Substitutions in a minibinder against a DUF3775 domain-containing protein

The target is a DUF3775 domain-containing protein from Rhodobacterales.

Target sequence: MTELAIPPHALRRMIEQLRTLSVADTPSEDAGHDMRRGELQAEIEALDRDQQHELVALLWLGRGDFTDDEWEDAVALARERHVGPCFDYVMSHPMAADELAAGLEEIGHDDVLSDVSR

Starting binder sequence: SRERKRRLADEFFGAMREIRREASRLIKEEAARRYEPGSPEYWDVVRPARRAVSRELERRALAFLRWLRAQP

Predicted starting complex, target first:
């Protein structure tokens, strides 16, 4: 049984924010882009360390680096290798929104993603 | 134009998510024909195949985003 410390509504929101940011123009053309980026950063920074390790582990599951049977191993590795801001790490992945969503599906939490209307 | 780009991106990434989901299903089905699901041998087949899918989708996403950002 895999219980996430990150609230489902926060994951849904972060995934949507990442999708929105991936299509945004340069900051000079969209002041709203800077605000949305800052909002996502604030939300990730508000997660405690355990929650940030879960976020990274979800990303790795979605990428195929781990399987659902290895969830605890992925979280442990994220804890061991945590260096630098989680936000910067997440943003370094162009497929982050899809990878997080895929990770949730792998551990059986794809109902978090069912609200396509938001 | 921003609104159109968002719609195109939603369609593209939605399609990529469906491809990933279907590919994962097929990979697991093939592995299960030879090995007990959940066994080490099963995961030795599934893990690298799912990783290869992710790398291909990442290539497509990078190309798509470059194209999208170049649009007026």
């Amino acid at each position: 049984m895999t219980e996430l410390a990150i609230p489902p509504h926060a994951l849904r929101r972060m995934i949507e924010q990442l999708r929105t940011l991936s299509v945004a123009d340069t900051p000079s053309e969209d002041a709203g882009h800077d605000m949305r980026r800052g909002e996502l950063q604030a939300e990730i920074e508000a997660l405690d360390r355990d929650q940030q390790h879960e976020l990274v582990a979800l990303l790795w599951l979605g990428r195929g680096d781990f399987t659902d049977d290895e969830w605890e191993d992925a979280v442990a590795l994220a804890r061991e290798r945590h260096v630098g801001p989680c936000f910067d790490y997440v943003m370094s992945h162009p497929m982050a929104a899809d990878e997080l969503a895929a990770g949730l599906e792998e551990i059986g939490h794809d109902d978090v993603l069912s609200d396509v209307s938001r | 134009s921003r609104e159109r780009k968002r719609r195109l991106a939603d369609e593209f990434f939605g399609a990529m998510r469906e491809i990933r989901r279907e590919a994962s299903r097929l990979i697991k089905e093939e592995a299960a024909r030879r090995y007990e699901p959940g066994s080490p041998e099963y995961w030795d087949v599934v893990r690298p195949a799912r990783r290869a899918v992710s790398r291909e989708l990442e290539r497509r996403a990078l190309a798509f985003l470059r194209w999208l950002r170049a649009q007026p």

All structures here are computed rather than measured, and every effect on binding is a prediction drawn from them.

The complex formed by the target and the binder bearing E58N is likely much looser than with the starting sequence. Glu58, in the binder's second helix, forms a salt bridge with target Arg63 and lies against target Pro94. Asparagine is shorter and neutral, and the variant cannot be placed reliably on the target, which suggests that this charge pair helps anchor the helix. Glu58 is retained.

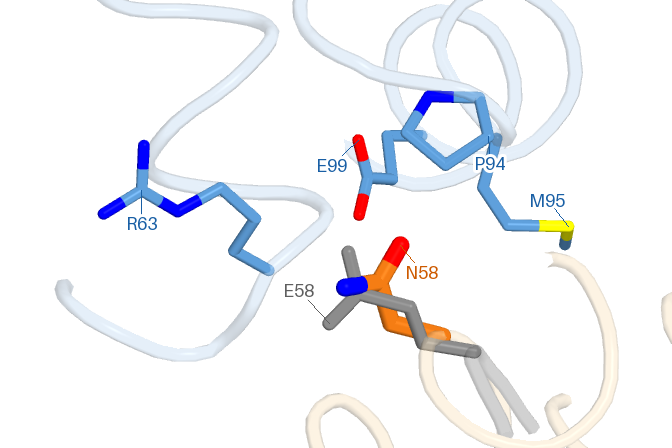
E58N near target Arg63, Pro94, Met95 and Glu99, with the old side chain in gray, the new one in orange and target residues in blue. Dashes in these pictures mark polar contacts in a single prediction; the discussion ignores those that don't recur across predictions.

With L68R introduced, the predicted affinity of the binder for the target rises sharply. Leu68, near the end of the second helix, rests against target Val23, whereas arginine hydrogen-bonds to the backbone of Val23 and Ala24. The target passes from helix to loop here, where exposed carbonyls plausibly suit a long hydrogen-bond donor. Binder Arg20 also gains a salt bridge with target Glu99, although binder Ser54 loses a hydrogen bond to the backbone of target Gly62. This variant becomes the parent sequence.

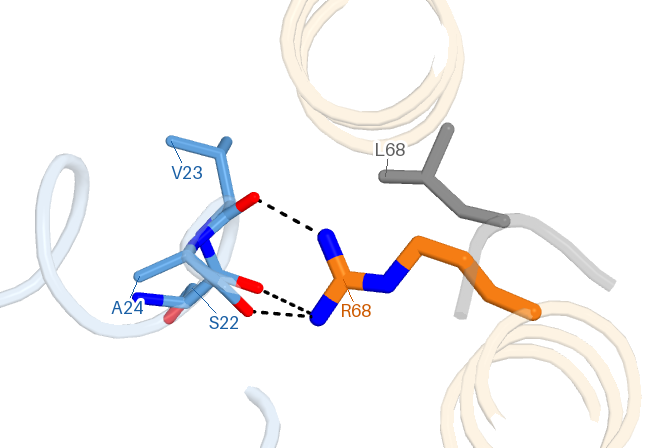
L68R with target Ser22, Val23 and Ala24.

F13Y/W43K is predicted to improve binding. In the first helix, Phe13 contacts target Ser22 and Met95, while its tyrosine replacement only grazes target Arg19 in this model. In the second helix, Trp43 contacts target Thr67 and hydrogen-bonds to Asp69; lysine keeps the Thr67 contact and forms salt bridges with both Asp69 and Glu70. A positive charge suits this acidic loop, but neither substitution is tested alone, so the gain belongs to the pair. Both are carried forward.

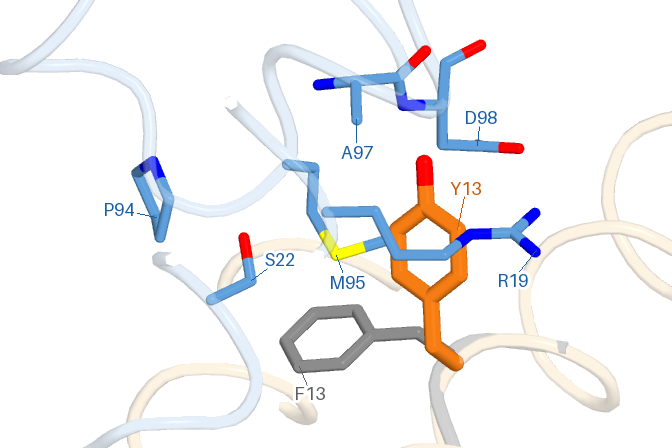
F13Y with target Arg19, Ser22, Pro94, Met95, Ala97 and Asp98.

The complex formed with the binder bearing R47K/S54G is likely looser than with the parent sequence. Both positions lie in the second helix. Lys47 preserves the salt bridge to target Glu70 and lies along the loop from Gly64 to Thr67, but lacks the hydrogen bond that Arg47 makes to the backbone of Asp65. Gly54 gives up serine's side-chain contact and backbone hydrogen bond with target Arg63, and glycine also tends to destabilize helices. Either change could account for the loss, and neither is kept.

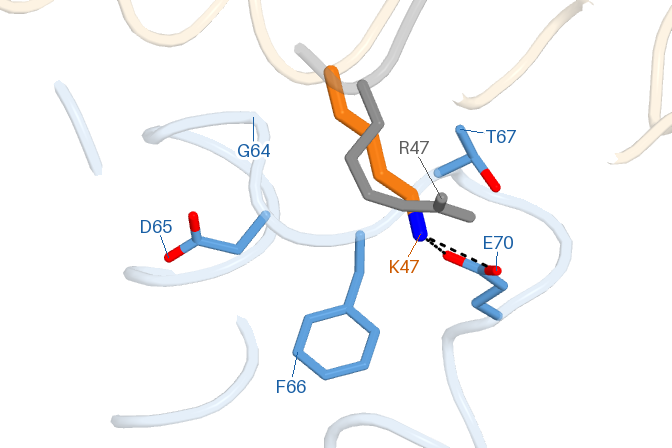
R47K with target Gly64, Asp65, Phe66, Thr67 and Glu70.

With L57K introduced, the modelled affinity falls steeply. Leu57, in the second helix, only brushes target Met95. Lysine contacts Met95 and adds a salt bridge to target Asp98, but binder Arg20 loses its close packing against Asp98 and its salt bridge with Glu99. The new charge may compete with Arg20 for the same acidic patch, or leucine may be needed to support its neighbors. Leu57 stays.

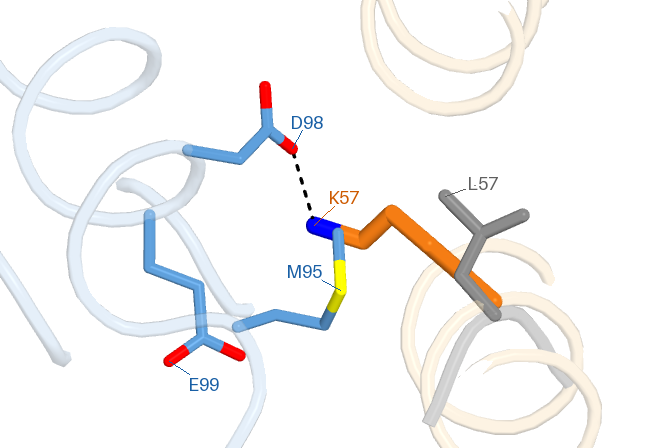
L57K with target Met95, Asp98 and Glu99.

L65Y has essentially no effect on predicted binding. Leu65, in the second helix, makes only glancing contact with target Ser22 and Asp25, and tyrosine finds no consistent partner. The position appears peripheral, and the parent sequence is unchanged.

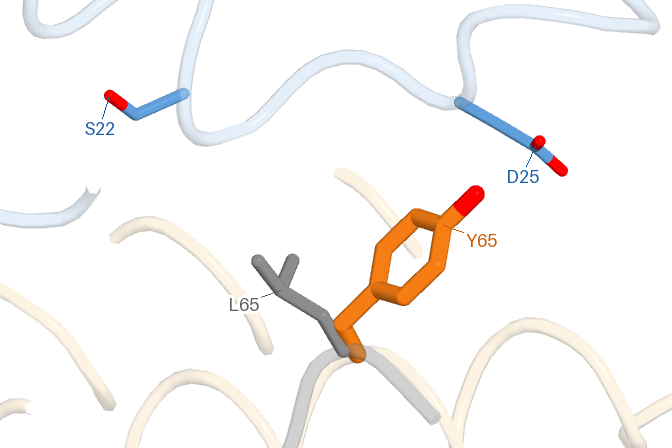
L65Y with target Ser22 and Asp25.

The complex with the binder bearing R17K is likely no different in strength from that with the parent sequence. Arg17, in the first helix, forms a salt bridge with target Glu105 but also sits near the like-charged target Arg19. Lysine does neither and only skims target Asp98. Losing an attraction and a repulsion together may leave the balance even. Arg17 is retained.

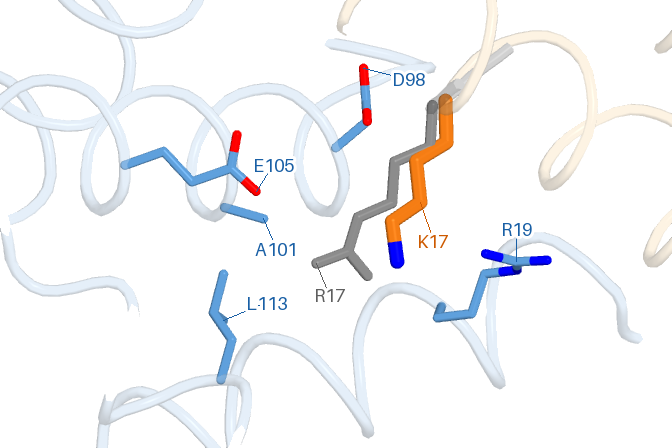
R17K with target Arg19, Asp98, Ala101, Glu105 and Leu113.

With D10E introduced, the computed affinity rises. Asp10, in the first helix, scarcely reaches target Val23, whereas glutamate, one methylene longer, lies against it. Nearby, binder Arg6 also meets Val23 and binder Lys5 gains a salt bridge with target Asp25. The added reach, perhaps helped by glutamate's greater helix propensity, appears to seat this end of the helix better. D10E joins the parent sequence.

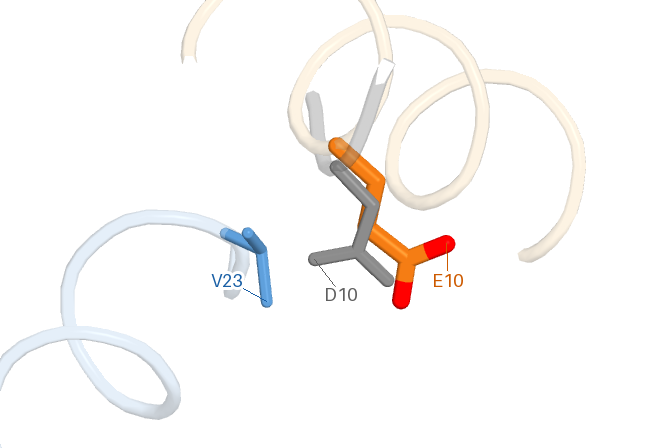
D10E with target Val23.

K5R is expected to leave binding about the same. Lys5, early in the first helix, forms salt bridges with target Asp25 and Glu29. Arginine pairs only with Asp25 but also lies closely against it. Either positive side chain seems adequate for this acidic stretch, and Lys5 remains.

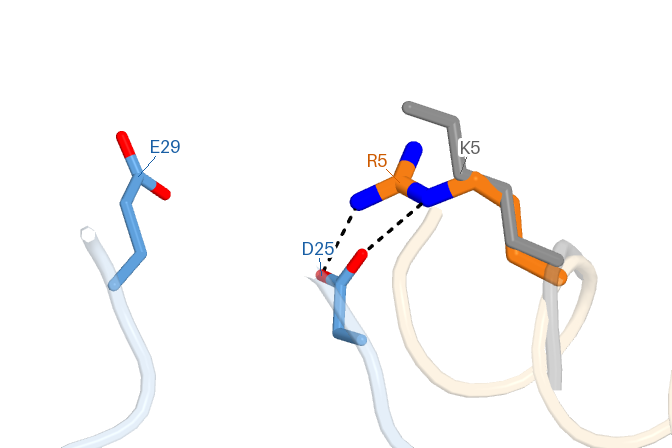
K5R with target Asp25 and Glu29.

The complex with the binder bearing G38K is likely about as tight as with the parent sequence. Gly38, in the loop between the binder's helices, is just within reach of target Asp69. Lysine contacts Asp69 and forms a salt bridge with target Asp68. An exposed charge pair at the edge of an interface may contribute little, because water competes for both partners. The substitution is not adopted.

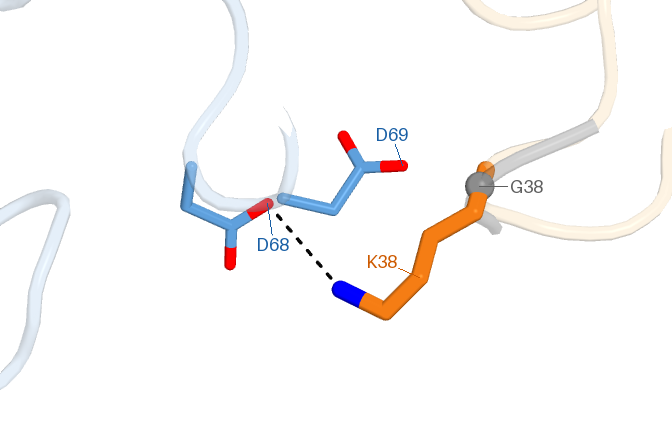
G38K with target Asp68 and Asp69.

With L57A introduced, the predicted affinity falls. Alanine, like leucine, makes only marginal contact with target Met95, so direct contacts do not explain the result. As with L57K, however, binder Arg20 loses its salt bridge to target Glu99. Since alanine carries no charge, a shared explanation is that leucine's hydrophobic bulk helps position the neighboring side chains or helices. Leu57 is again retained.

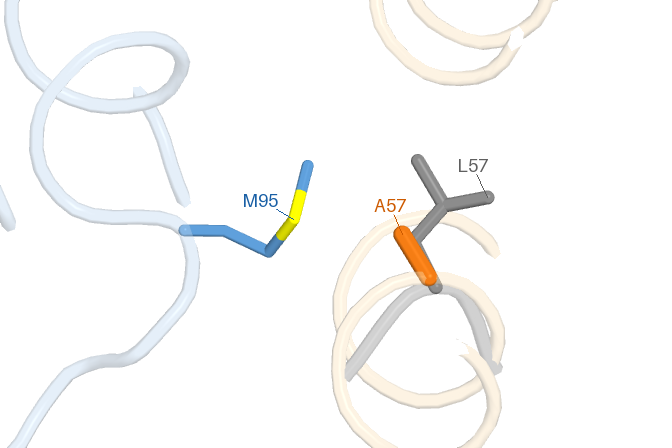
L57A with target Met95.

E10R has no appreciable effect on modelled binding. Arginine lies against target Val23 just as Glu10 does, despite the reversed charge. Together with the result for D10E, this suggests that the position needs a side chain long enough to reach the valine, and that the sign of its charge matters little. Glu10 stays in the parent sequence.

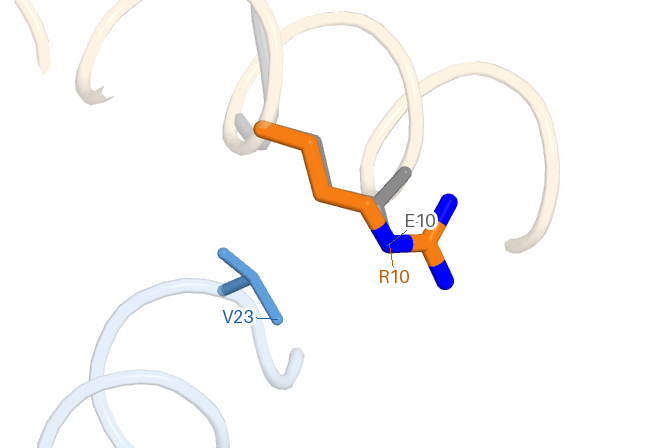
E10R with target Val23.

The complex with the binder bearing R2H/A9I is likely looser than with the parent sequence. Arg2, at the start of the first helix, contacts target Glu29 and hydrogen-bonds to its backbone, while the shorter histidine makes no lasting contact. Ala9 sits against target Val23, but isoleucine only grazes target Arg19. Binder Lys5 also loses its salt bridge to target Asp25, and binder Glu10 leaves Val23. This variant alone cannot apportion the loss, and both substitutions are discarded.

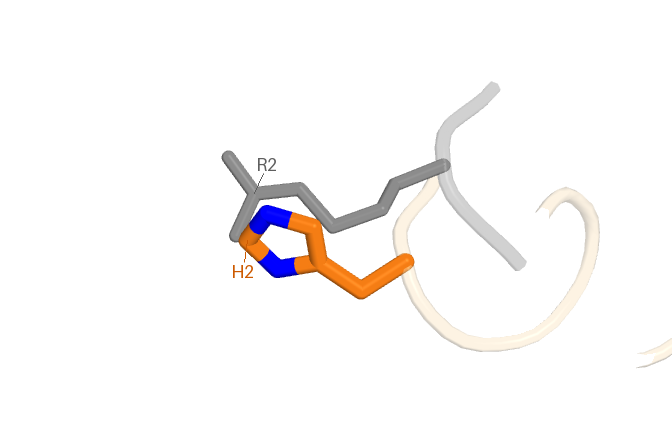
R2H, with the old binder superposed on the new pose and no target residue close enough to draw.

With A9I introduced alone, the expected affinity also falls. Isoleucine contacts target Val23 as alanine does, but binder Arg6 and Glu10 lose their hold on that residue, and the bridge from binder Lys5 to target Asp25 breaks. The larger side chain probably props the helix away from the target. A9I therefore suffices for a predicted loss without R2H, and Ala9 is kept.

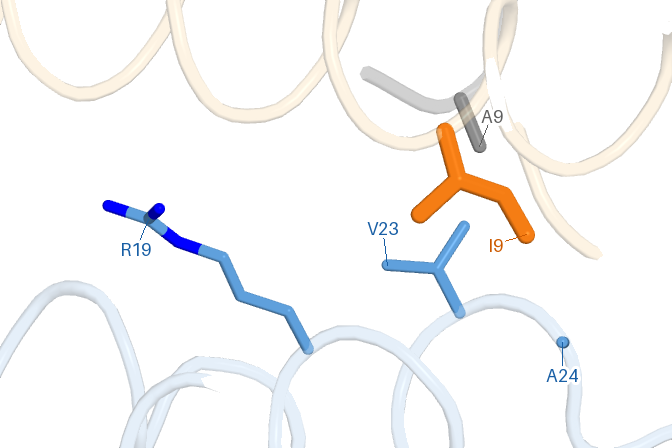
A9I with target Arg19, Val23 and Ala24, the old binder superposed on the new pose.

A9L is predicted to weaken binding. Leucine contacts target Thr20 instead of Val23, and binder Lys5 and Glu10 again lose their contacts with target Asp25 and Val23. Leucine lacks isoleucine's beta branch and favors helices, so the common problem is probably size. The parent sequence keeps alanine.

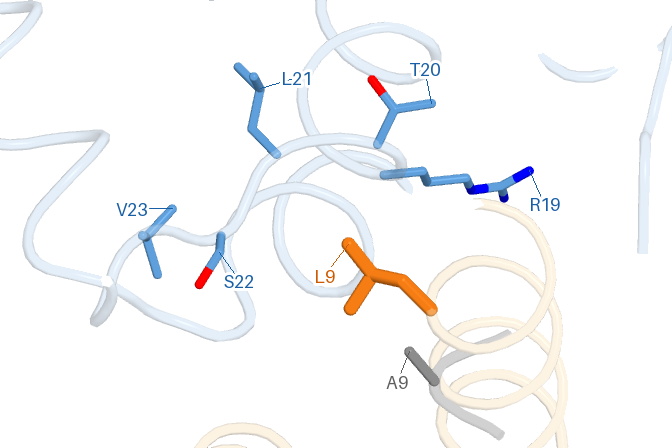
A9L with target Arg19, Thr20, Leu21, Ser22 and Val23.

The complex with the binder bearing A9L/R68F is likely far looser than with the parent sequence. Leu9 and Phe68 both lie against target Val23, and the same Lys5 and Glu10 contacts disappear from the binder. Phenylalanine also cannot make the hydrogen bonds that Arg68 donates to the backbone of target Val23 and Ala24. The predicted loss exceeds that of A9L alone, which points to an added cost from R68F, consistent with the earlier preference for arginine over leucine. Neither substitution is kept.

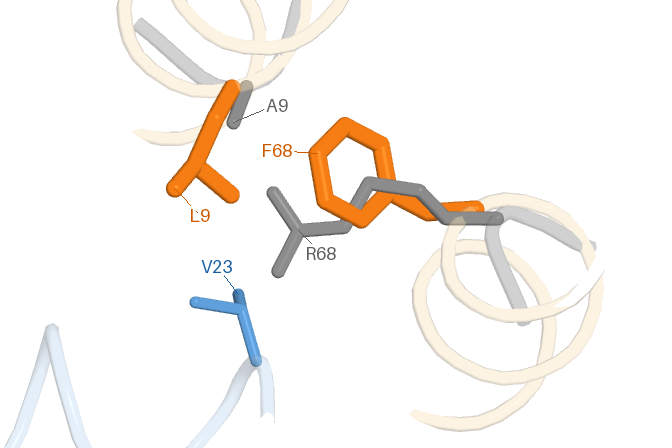
A9L/R68F with target Val23, the old binder superposed on the new pose.

The best design overall combines D10E, F13Y, W43K and L68R, and is predicted to bind much more tightly than the starting sequence. Its interface is modelled with confidence, and in this model binder Tyr13 lies against target Ser22 and Met95.

Final binder sequence: SRERKRRLAEEFYGAMREIRREASRLIKEEAARRYEPGSPEYKDVVRPARRAVSRELERRALAFLRWRRAQP

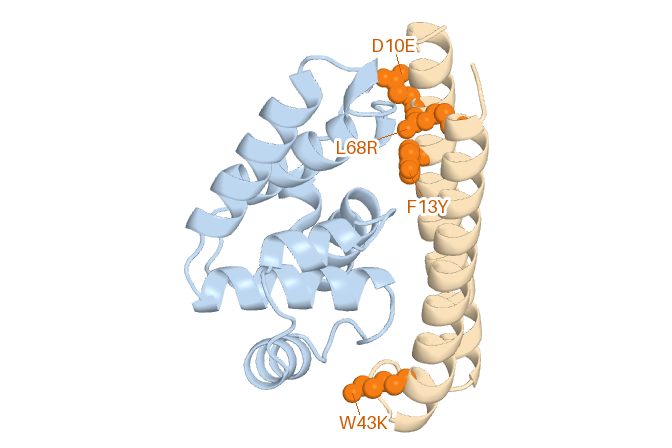
The final complex, with the target in pale blue, the binder in pale orange and side chains that differ from the start as orange spheres.

The predictions favor a binder that offers this target positive charges and hydrogen-bond donors at specific sites, along with one well-placed acid. The clearest preferences are for arginine at binder position 68, bonding to the backbone of target Val23 and Ala24, and glutamate at 58, pairing with target Arg63. Beside Val23, the models favor a small residue at binder position 9 and a long one at 10. Leucine is preferred at 57, apparently for support. Tyr13 with Lys43 is favored as a pair, as is Arg47 with Ser54.

The modelled interface also rests on binder residues that were never varied: Arg20 pairs with target Asp98 and Glu99, Arg21 with Glu105, Lys28 and Arg50 with Glu106, and Arg51 with Asp65, while binder Met16, Ala61 and Leu62 cover target Pro94 and Met95. Binder positions 5, 17, 38 and 65 tolerate the substitutions tried without predicted benefit. The predictions argue against bulk at position 9, a hydrophobic residue at 68, asparagine at 58, and lysine or alanine at 57. They favor preserving the existing network over adding a salt bridge that disturbs it.